# Changing a nanobody's interface with a Thauera response regulator receiver

Target, a response regulator receiver from Thauera: MRILIVDDDPFAGQVAAAILEELGHDTMLCENAPDAAAQLGEGGNVDLIVCDMNMPLISGIELFRELRAQDCRIPFVLLSGDDAAGLLAAEPGLDACVLKDGDLDNNLARAVERIARVRAA

Starting nanobody, numbered sequentially rather than by an antibody scheme: QVQLQESGGGLVQAGGSLRLSCAASGNISYRNIMGWYRQAPGKEREFVAAIRPKGSTNYADSVKGRFTISRDNAKNTVYLQMNSLKPEDTAVYYCASIIWYYWGQGTQVTVSS

In silico complex, binder last:
Amino acid sequence: MRILIVDDDPFAGQVAAAILEELGHDTMLCENAPDAAAQLGEGGNVDLIVCDMNMPLISGIELFRELRAQDCRIPFVLLSGDDAAGLLAAEPGLDACVLKDGDLDNNLARAVERIARVRAA
Amino acid sequence: QVQLQESGGGLVQAGGSLRLSCAASGNISYRNIMGWYRQAPGKEREFVAAIRPKGSTNYADSVKGRFTISRDNAKNTVYLQMNSLKPEDTAVYYCASIIWYYWGQGTQVTVSS
Repeated sequence: MRILIVDDDPFAGQVAAAILEELGHDTMLCENAPDAAAQLGEGGNVDLIVCDMNMPLISGIELFRELRAQDCRIPFVLLSGDDAAGLLAAEPGLDACVLKDGDLDNNLARAVERIARVRAA
Repeated sequence: QVQLQESGGGLVQAGGSLRLSCAASGNISYRNIMGWYRQAPGKEREFVAAIRPKGSTNYADSVKGRFTISRDNAKNTVYLQMNSLKPEDTAVYYCASIIWYYWGQGTQVTVSS
């Protein structure tokens, strides 16, 4: 899949990219919500968005809400430093909410591979 | 088509007040995060303020306590109340849909000493 990664911390974005590229996906990185929205509007085929919750000015969940308000249905995975279950409960339309902890590799891989299987079906 | 129309700019003395308005149409609605940016001559466009659909706000440090952003969702309109104006607030002020990079034409604010 072509995966758009959105994280204001370029190191964290590169970690997520490395995890997903090891699984055979192609990644693109953006550092904020407006640049991510611009990338989506350039006609590139983005299959999945992986977006950090905590970003300056515009949070990841706020980007998700505005994408859905514009009828963008691209699957969306939210990364959070805490309370992933609470965020998913607050926004059940998210395709996943993944905790950024010491098991991020496994948790992110599991969520993305589940989404990839659903798309293929 | 999205359209953003600013109004309310003008010339004001330092310490004065102005209220800017931004009328939105097209796909811009109460569900969008809206904001104001400004651009002074020879400078890059800078963030001023943002407001969420449910009313929470952000401000640039340079305007905190002096500027207030608000919205009237029934009129699909965003406002910027500017108090205690300084000459350094002189700029063209742009209304924006922040995430989508939609901009209005801008309205000139000039603060004289």

Every structure and effect on binding here was predicted, so each is a plausible guess and not a measurement.

## CDR2 and CDR1 beside the target's L57 and I58

The first design changed N58I in CDR2, and it came out far behind the starting nanobody in the prediction. The binder's N58 had rested against L57, in a loop of the target. Isoleucine might seem a natural partner for leucine, but the variant could not be placed reliably on the target. Its branching near the backbone may have suited the spot less well than asparagine's shape.

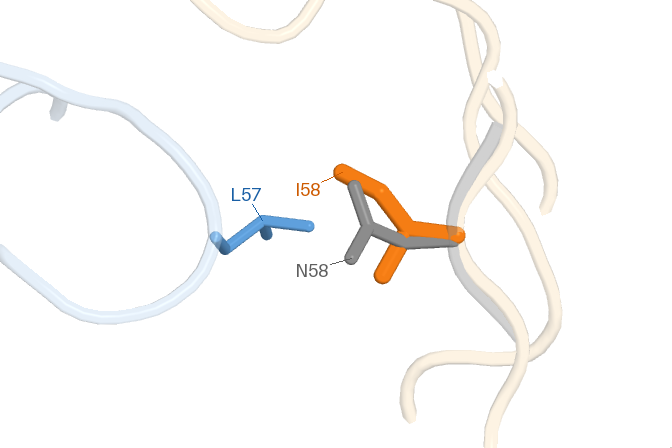
N58I laid onto the earlier design's pose beside the target's L57, with the old side chain gray, the new one orange and target residues blue. Throughout, dashed lines are the polar contacts of just the one model drawn; the text goes by what most predictions agree on, which may be fewer bonds.

Next came I33V/S56E, in CDR1 and CDR2, and computed binding fell sharply. The binder's I33 had lain against the target's I58, E62 and E66, with a backbone hydrogen bond to E66, while S56 had no lasting contact. The variant's placement was uncertain, and this design alone could not separate the two changes.

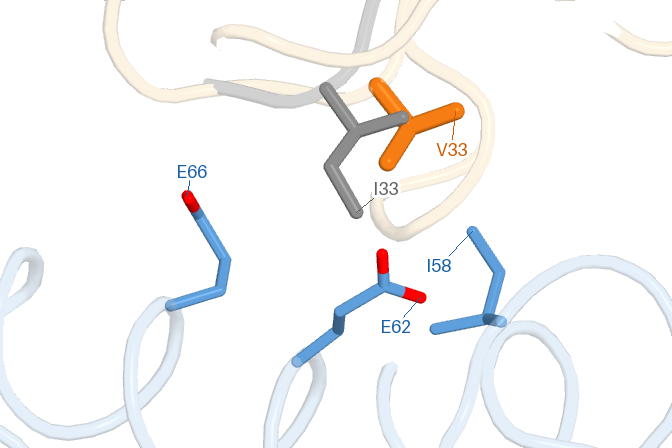
The I33V change with the target's I58, E62 and E66.

I33V by itself also scored far below the start. Valine is a carbon shorter than isoleucine and may have covered the target's I58 less fully, though no dependable complex emerged to show it.

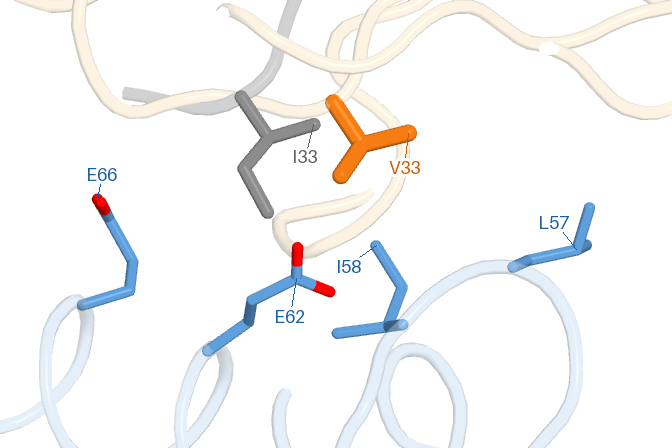
I33V with the target's L57, I58, E62 and E66.

## Around the target's E62 and E66

With W100K in CDR3, computed binding dropped a long way. The binder's W100 had spread across A37, L67 and Q70 on the target's helices and hydrogen-bonded to E66. Lysine could in principle pair with that glutamate, but its thin, flexible chain was probably a poor substitute for a broad ring. The binding mode became unclear.

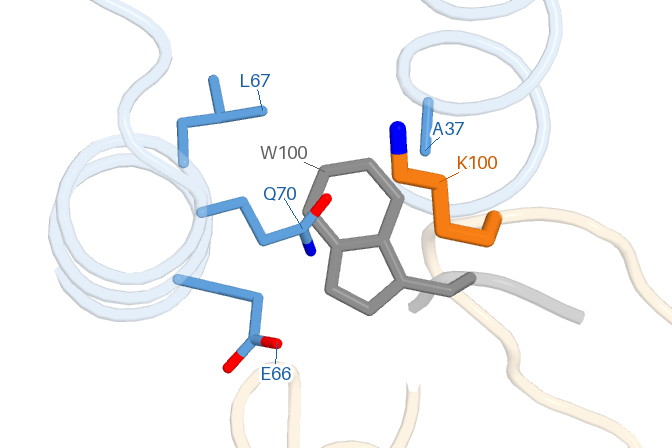
W100K with the target's A37, E66, L67 and Q70.

S56E, on its own, finished far behind the start in the prediction. The binder's serine had made no regular contact with the target, yet the variant lacked a convincing position. The contacts did not explain the loss.

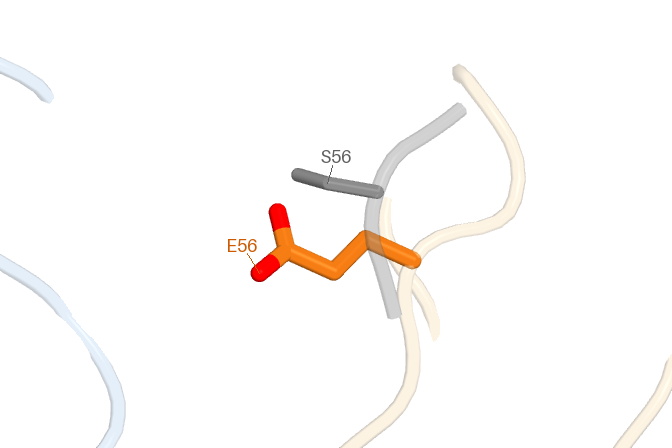
S56E, with no target residue close enough to be drawn.

The CDR1 change N32K scored far below the start. The binder's N32 had hydrogen-bonded to the target's E66, and with lysine the complex was poorly defined. Opposite charge was not enough, perhaps because the bond depended on asparagine's short reach and geometry.

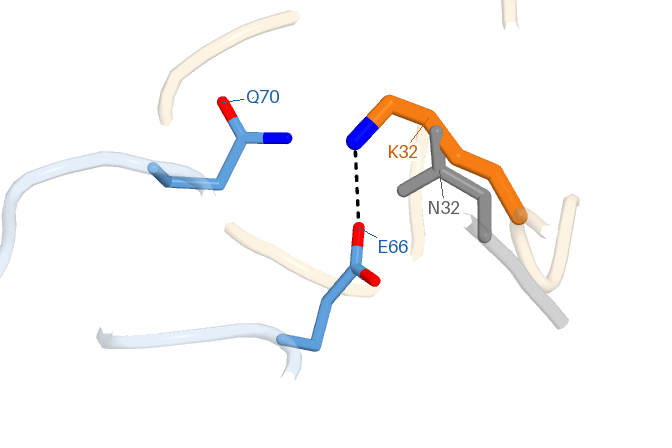
N32K with the target's E66 and Q70.

A design with I99L/Y101G in CDR3 sent computed binding steeply down. The binder's I99 had nestled against the target's I58, L63 and E66, while Y101 had touched P34 and hydrogen-bonded to D35. Leucine moves a branch and glycine loosens the backbone, so either or both could have unsettled the loop. No trustworthy arrangement was found.

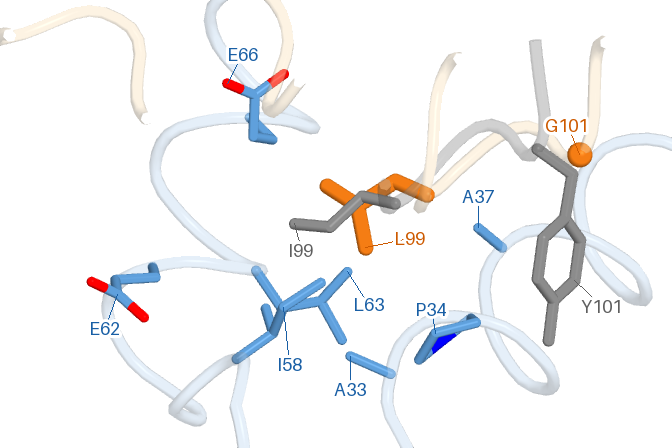
I99L/Y101G with the target's A33, P34, A37, I58, E62, L63 and E66.

R52Y, in CDR2, came out far behind in the prediction. The binder's R52 had formed a salt bridge with the target's E62 and a hydrogen bond to the backbone of L57. Arginine's charged tip can serve both partners at once, whereas neutral tyrosine cannot form the salt bridge. That probably explained why the variant had no clear placement.

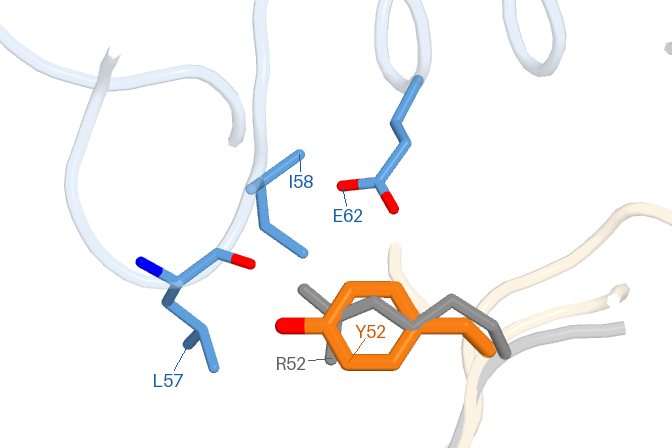
R52Y laid onto the earlier design's pose, with the target's L57, I58 and E62.

For N32H, computed binding went far down, and the modelled complex was again doubtful. Histidine can donate a hydrogen bond, but its bulkier ring may not have met the target's E66 as the binder's small amide had.

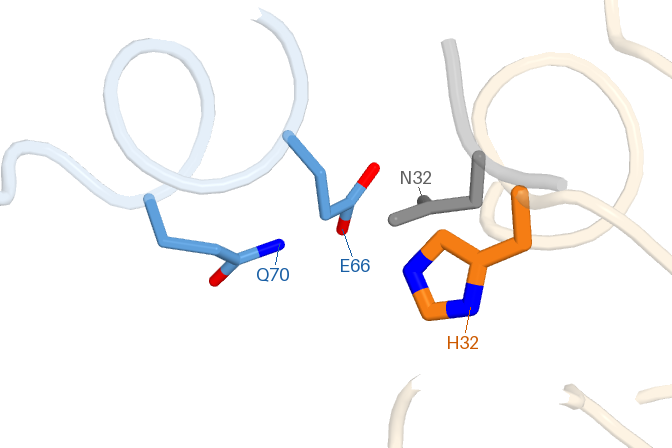
N32H with the target's E66 and Q70.

I33L likewise scored far below the start, without a reliable fit to the target. Leucine matches isoleucine in size and differs in where it branches. Together with the valine result, this suggested that the surface around the target's I58 favored isoleucine's particular shape.

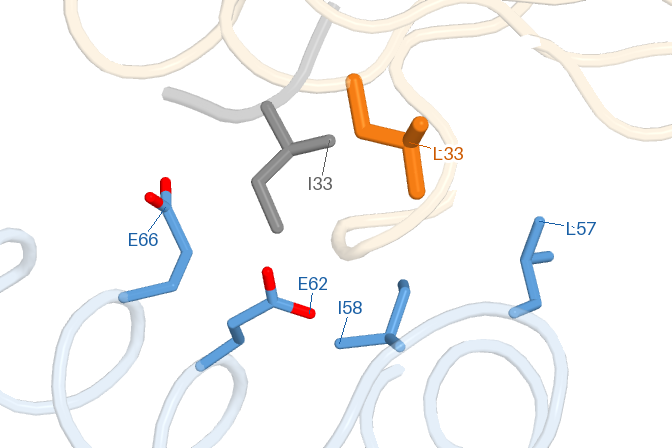
I33L with the target's L57, I58, E62 and E66.

## The rim near the target's P34 and Q70

R31L/Y101F, spanning CDR1 and CDR3, came out behind in the prediction, though less severely than the earlier designs. The binder's R31 had leaned on the target's A69. Leucine removed its charge, and phenylalanine removed the hydroxyl with which Y101 had probably bonded to the target's D35. The new placement was uncertain, and neither change could be singled out.

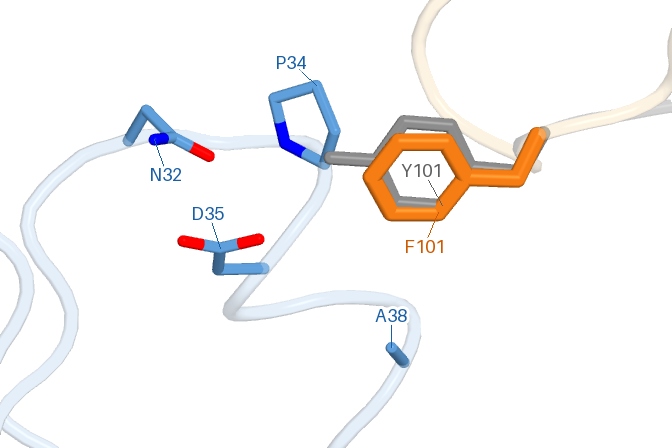
The Y101F change with the target's N32, P34, D35 and A38.

N27Q in CDR1 left computed binding about level. The binder's N27 had only grazed the target's Q70, and the longer glutamine kept no regular contact, so little seemed to depend on this position. The start remained the running best.

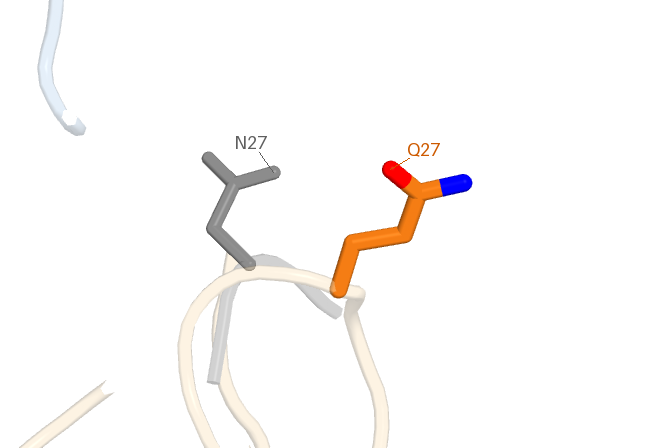
N27Q, with the old binder laid onto the new pose and no target residue close enough to be drawn.

The pair I33W/W100N scored far below the start. It put a large ring where the binder's I33 had met the target's I58, and a small amide where W100 had covered A37, L67 and Q70. Crowding at one site and lost coverage at the other were both plausible, but the complex was too uncertain to tell.

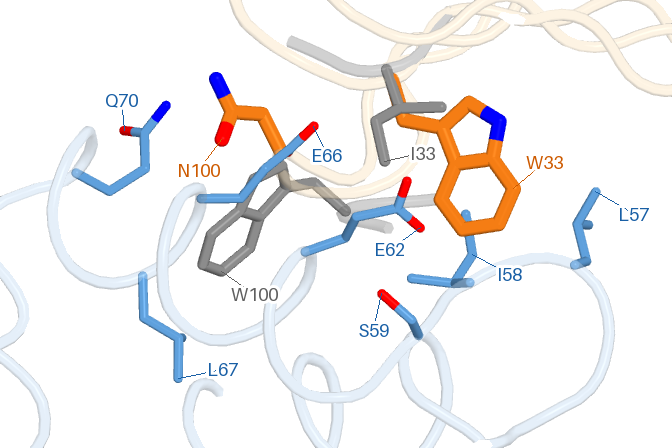
I33W/W100N laid onto the earlier design's pose, with the target's L57, I58, S59, E62, E66, L67 and Q70.

Y101S came out ahead in the prediction and became the running best. The binder's tyrosine had lain against the target's P34 and bonded to D35, whereas serine merely brushed P34. Those contacts were evidently dispensable, and their loss did not explain the gain. A small polar residue may have let CDR3 settle more easily.

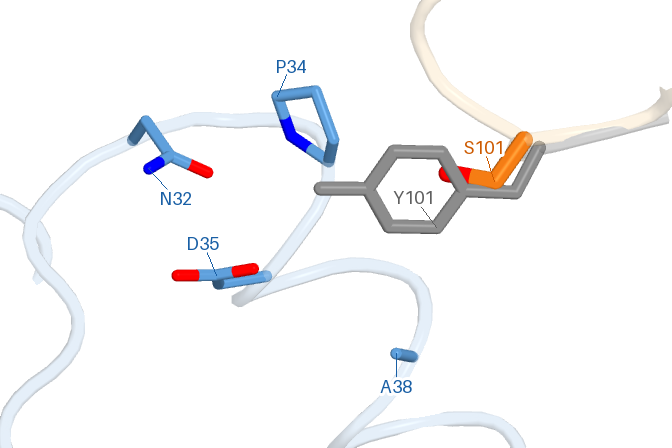
Y101S with the target's N32, P34, D35 and A38.

## CDR3 and the CDR2 turn

Adding I99L to the Y101S design drove computed binding far below that of the running best. Isoleucine had fitted against the target's I58, L63 and E66, but leucine gave no dependable complex. With the loops as they then stood, moving the branch was apparently enough to disturb the fit.

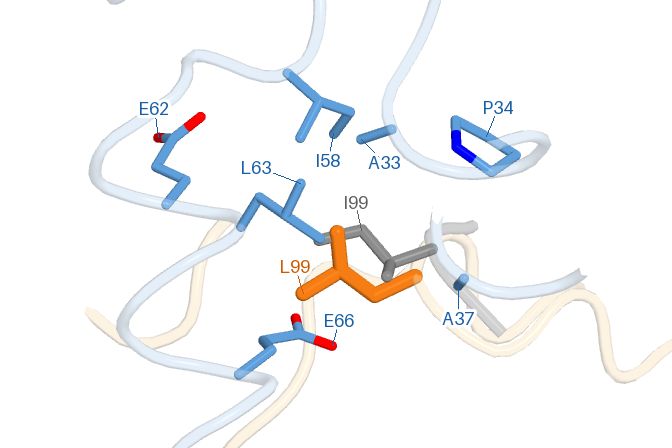
I99L laid onto the earlier design's pose, with the target's A33, P34, A37, I58, E62, L63 and E66.

K54S/S56E in CDR2 scored above the Y101S design, and both changes joined the running best. Neither binder position held a lasting contact before or after, so any effect was presumably indirect, through loop shape or charge. S56E alone had done badly on the starting nanobody, but Y101S was now present too, so the gain could not simply be credited to K54S.

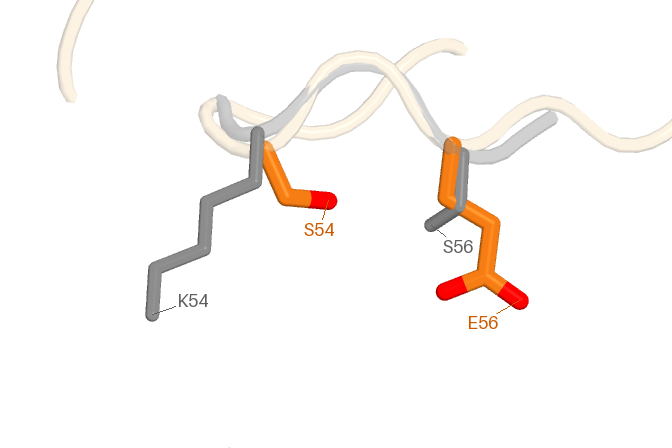
K54S/S56E, with no target residue close enough to be drawn.

N32D/W100K fell far behind the running best in the prediction. The binder's N32 had both touched and hydrogen-bonded to the target's E66, and aspartate would bring a like charge to that glutamate. Lysine again removed the ring that had covered the target's A37, L67 and Q70. No clear binding mode remained, and since W100K had already done badly alone, the share of N32D was unknown.

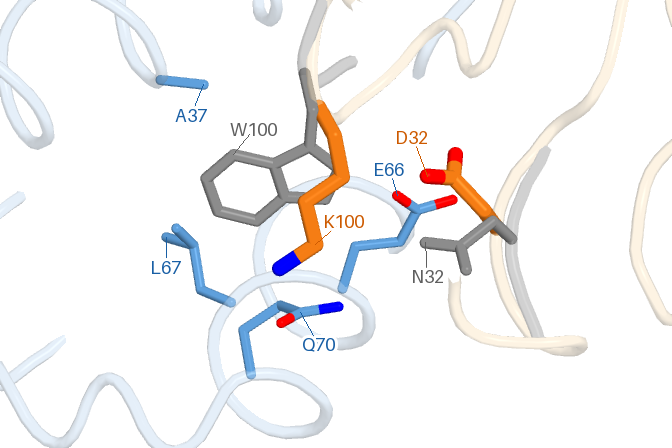
N32D/W100K laid onto the earlier design's pose, with the target's A37, E66, L67 and Q70.

With P53N in CDR2, computed binding went up, and the change was carried forward. Neither proline nor asparagine engaged the target consistently, but contacts shifted in CDR1. The binder's S29 gained a backbone hydrogen bond to the target's Q70, and Y30 both bonded to Q70 and rested on it. Meanwhile the binder's I33 lost its backbone bond to the target's E66. Removing proline's backbone constraint may have let the neighboring loops reseat.

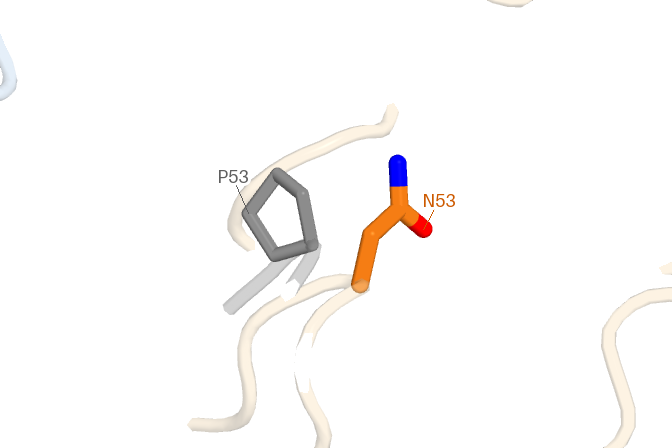
P53N, with no target residue close enough to be drawn.

I99L, now made on the design carrying P53N/K54S/S56E/Y101S, came out ahead in the prediction and was kept. Leucine retained isoleucine's contacts with the target's I58, L63 and E66 and also reached A33 and A37. In exchange, the binder's I98 left the target's I58, and W100 lost its hydrogen bond to E66. The same change had done very badly before CDR2 was altered, which suggested that those alterations had positioned leucine to fill this largely nonpolar patch. A rejected change could therefore be worth retrying once its surroundings had moved.

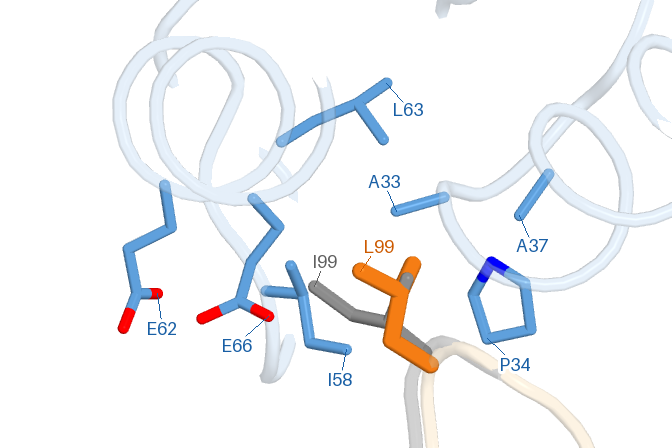
I99L with the target's A33, P34, A37, I58, E62, L63 and E66.

## The whole interface

The best design overall carried P53N/K54S/S56E/I99L/Y101S. It scored far above the start in predicted binding, and its interface was modelled with confidence.

Its sequence: QVQLQESGGGLVQAGGSLRLSCAASGNISYRNIMGWYRQAPGKEREFVAAIRNSGETNYADSVKGRFTISRDNAKNTVYLQMNSLKPEDTAVYYCASILWSYWGQGTQVTVSS

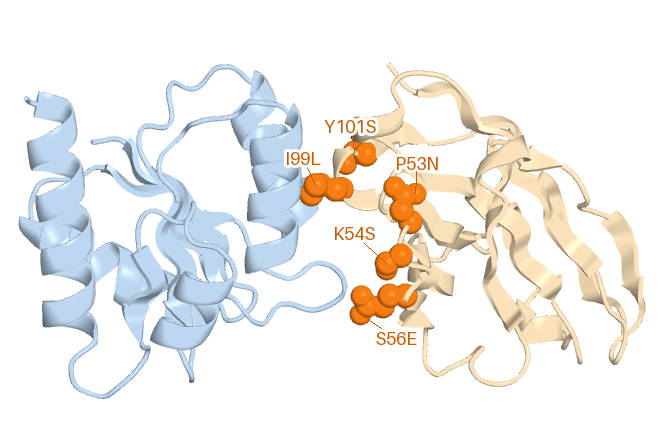
The whole final complex, with the target pale blue, the binder pale orange and the side chains that differ from the start as orange spheres.

Against this target, the predictions favored a closely fitted hydrophobic center. The binder's L99 met the target's A33, A37, I58, L63 and E66, although leucine beat isoleucine only after CDR2 had changed. Binder position 100 favored a broad tryptophan ring over the target's A37, E66 and Q70, and position 33 favored isoleucine against the target's I58. The binder's F47, N58 and I98 surrounded the target's L57.

Around that center, the predictions favored well-placed polar groups: arginine at binder position 52 for the target's E62 and L57 backbone, and a small neutral amide at position 32 for E66. The binder's S29 and Y30 added hydrogen bonds to the target's Q70. At the rim, serine was preferred to tyrosine at binder position 101. The changes in the CDR2 turn helped without direct bonds to the target, and the binder's E56 ended up near the like-charged E62 of the target, so it should not be read as a favorable contact.

The predictions argued against putting lysine at binder position 32 or 100 merely because a glutamate lay nearby, and against trading R52 for tyrosine or N58 for isoleucine. They also warned against treating similar hydrophobic residues as interchangeable at positions 33 and 99, where shape and the surrounding loops appeared to decide the fit.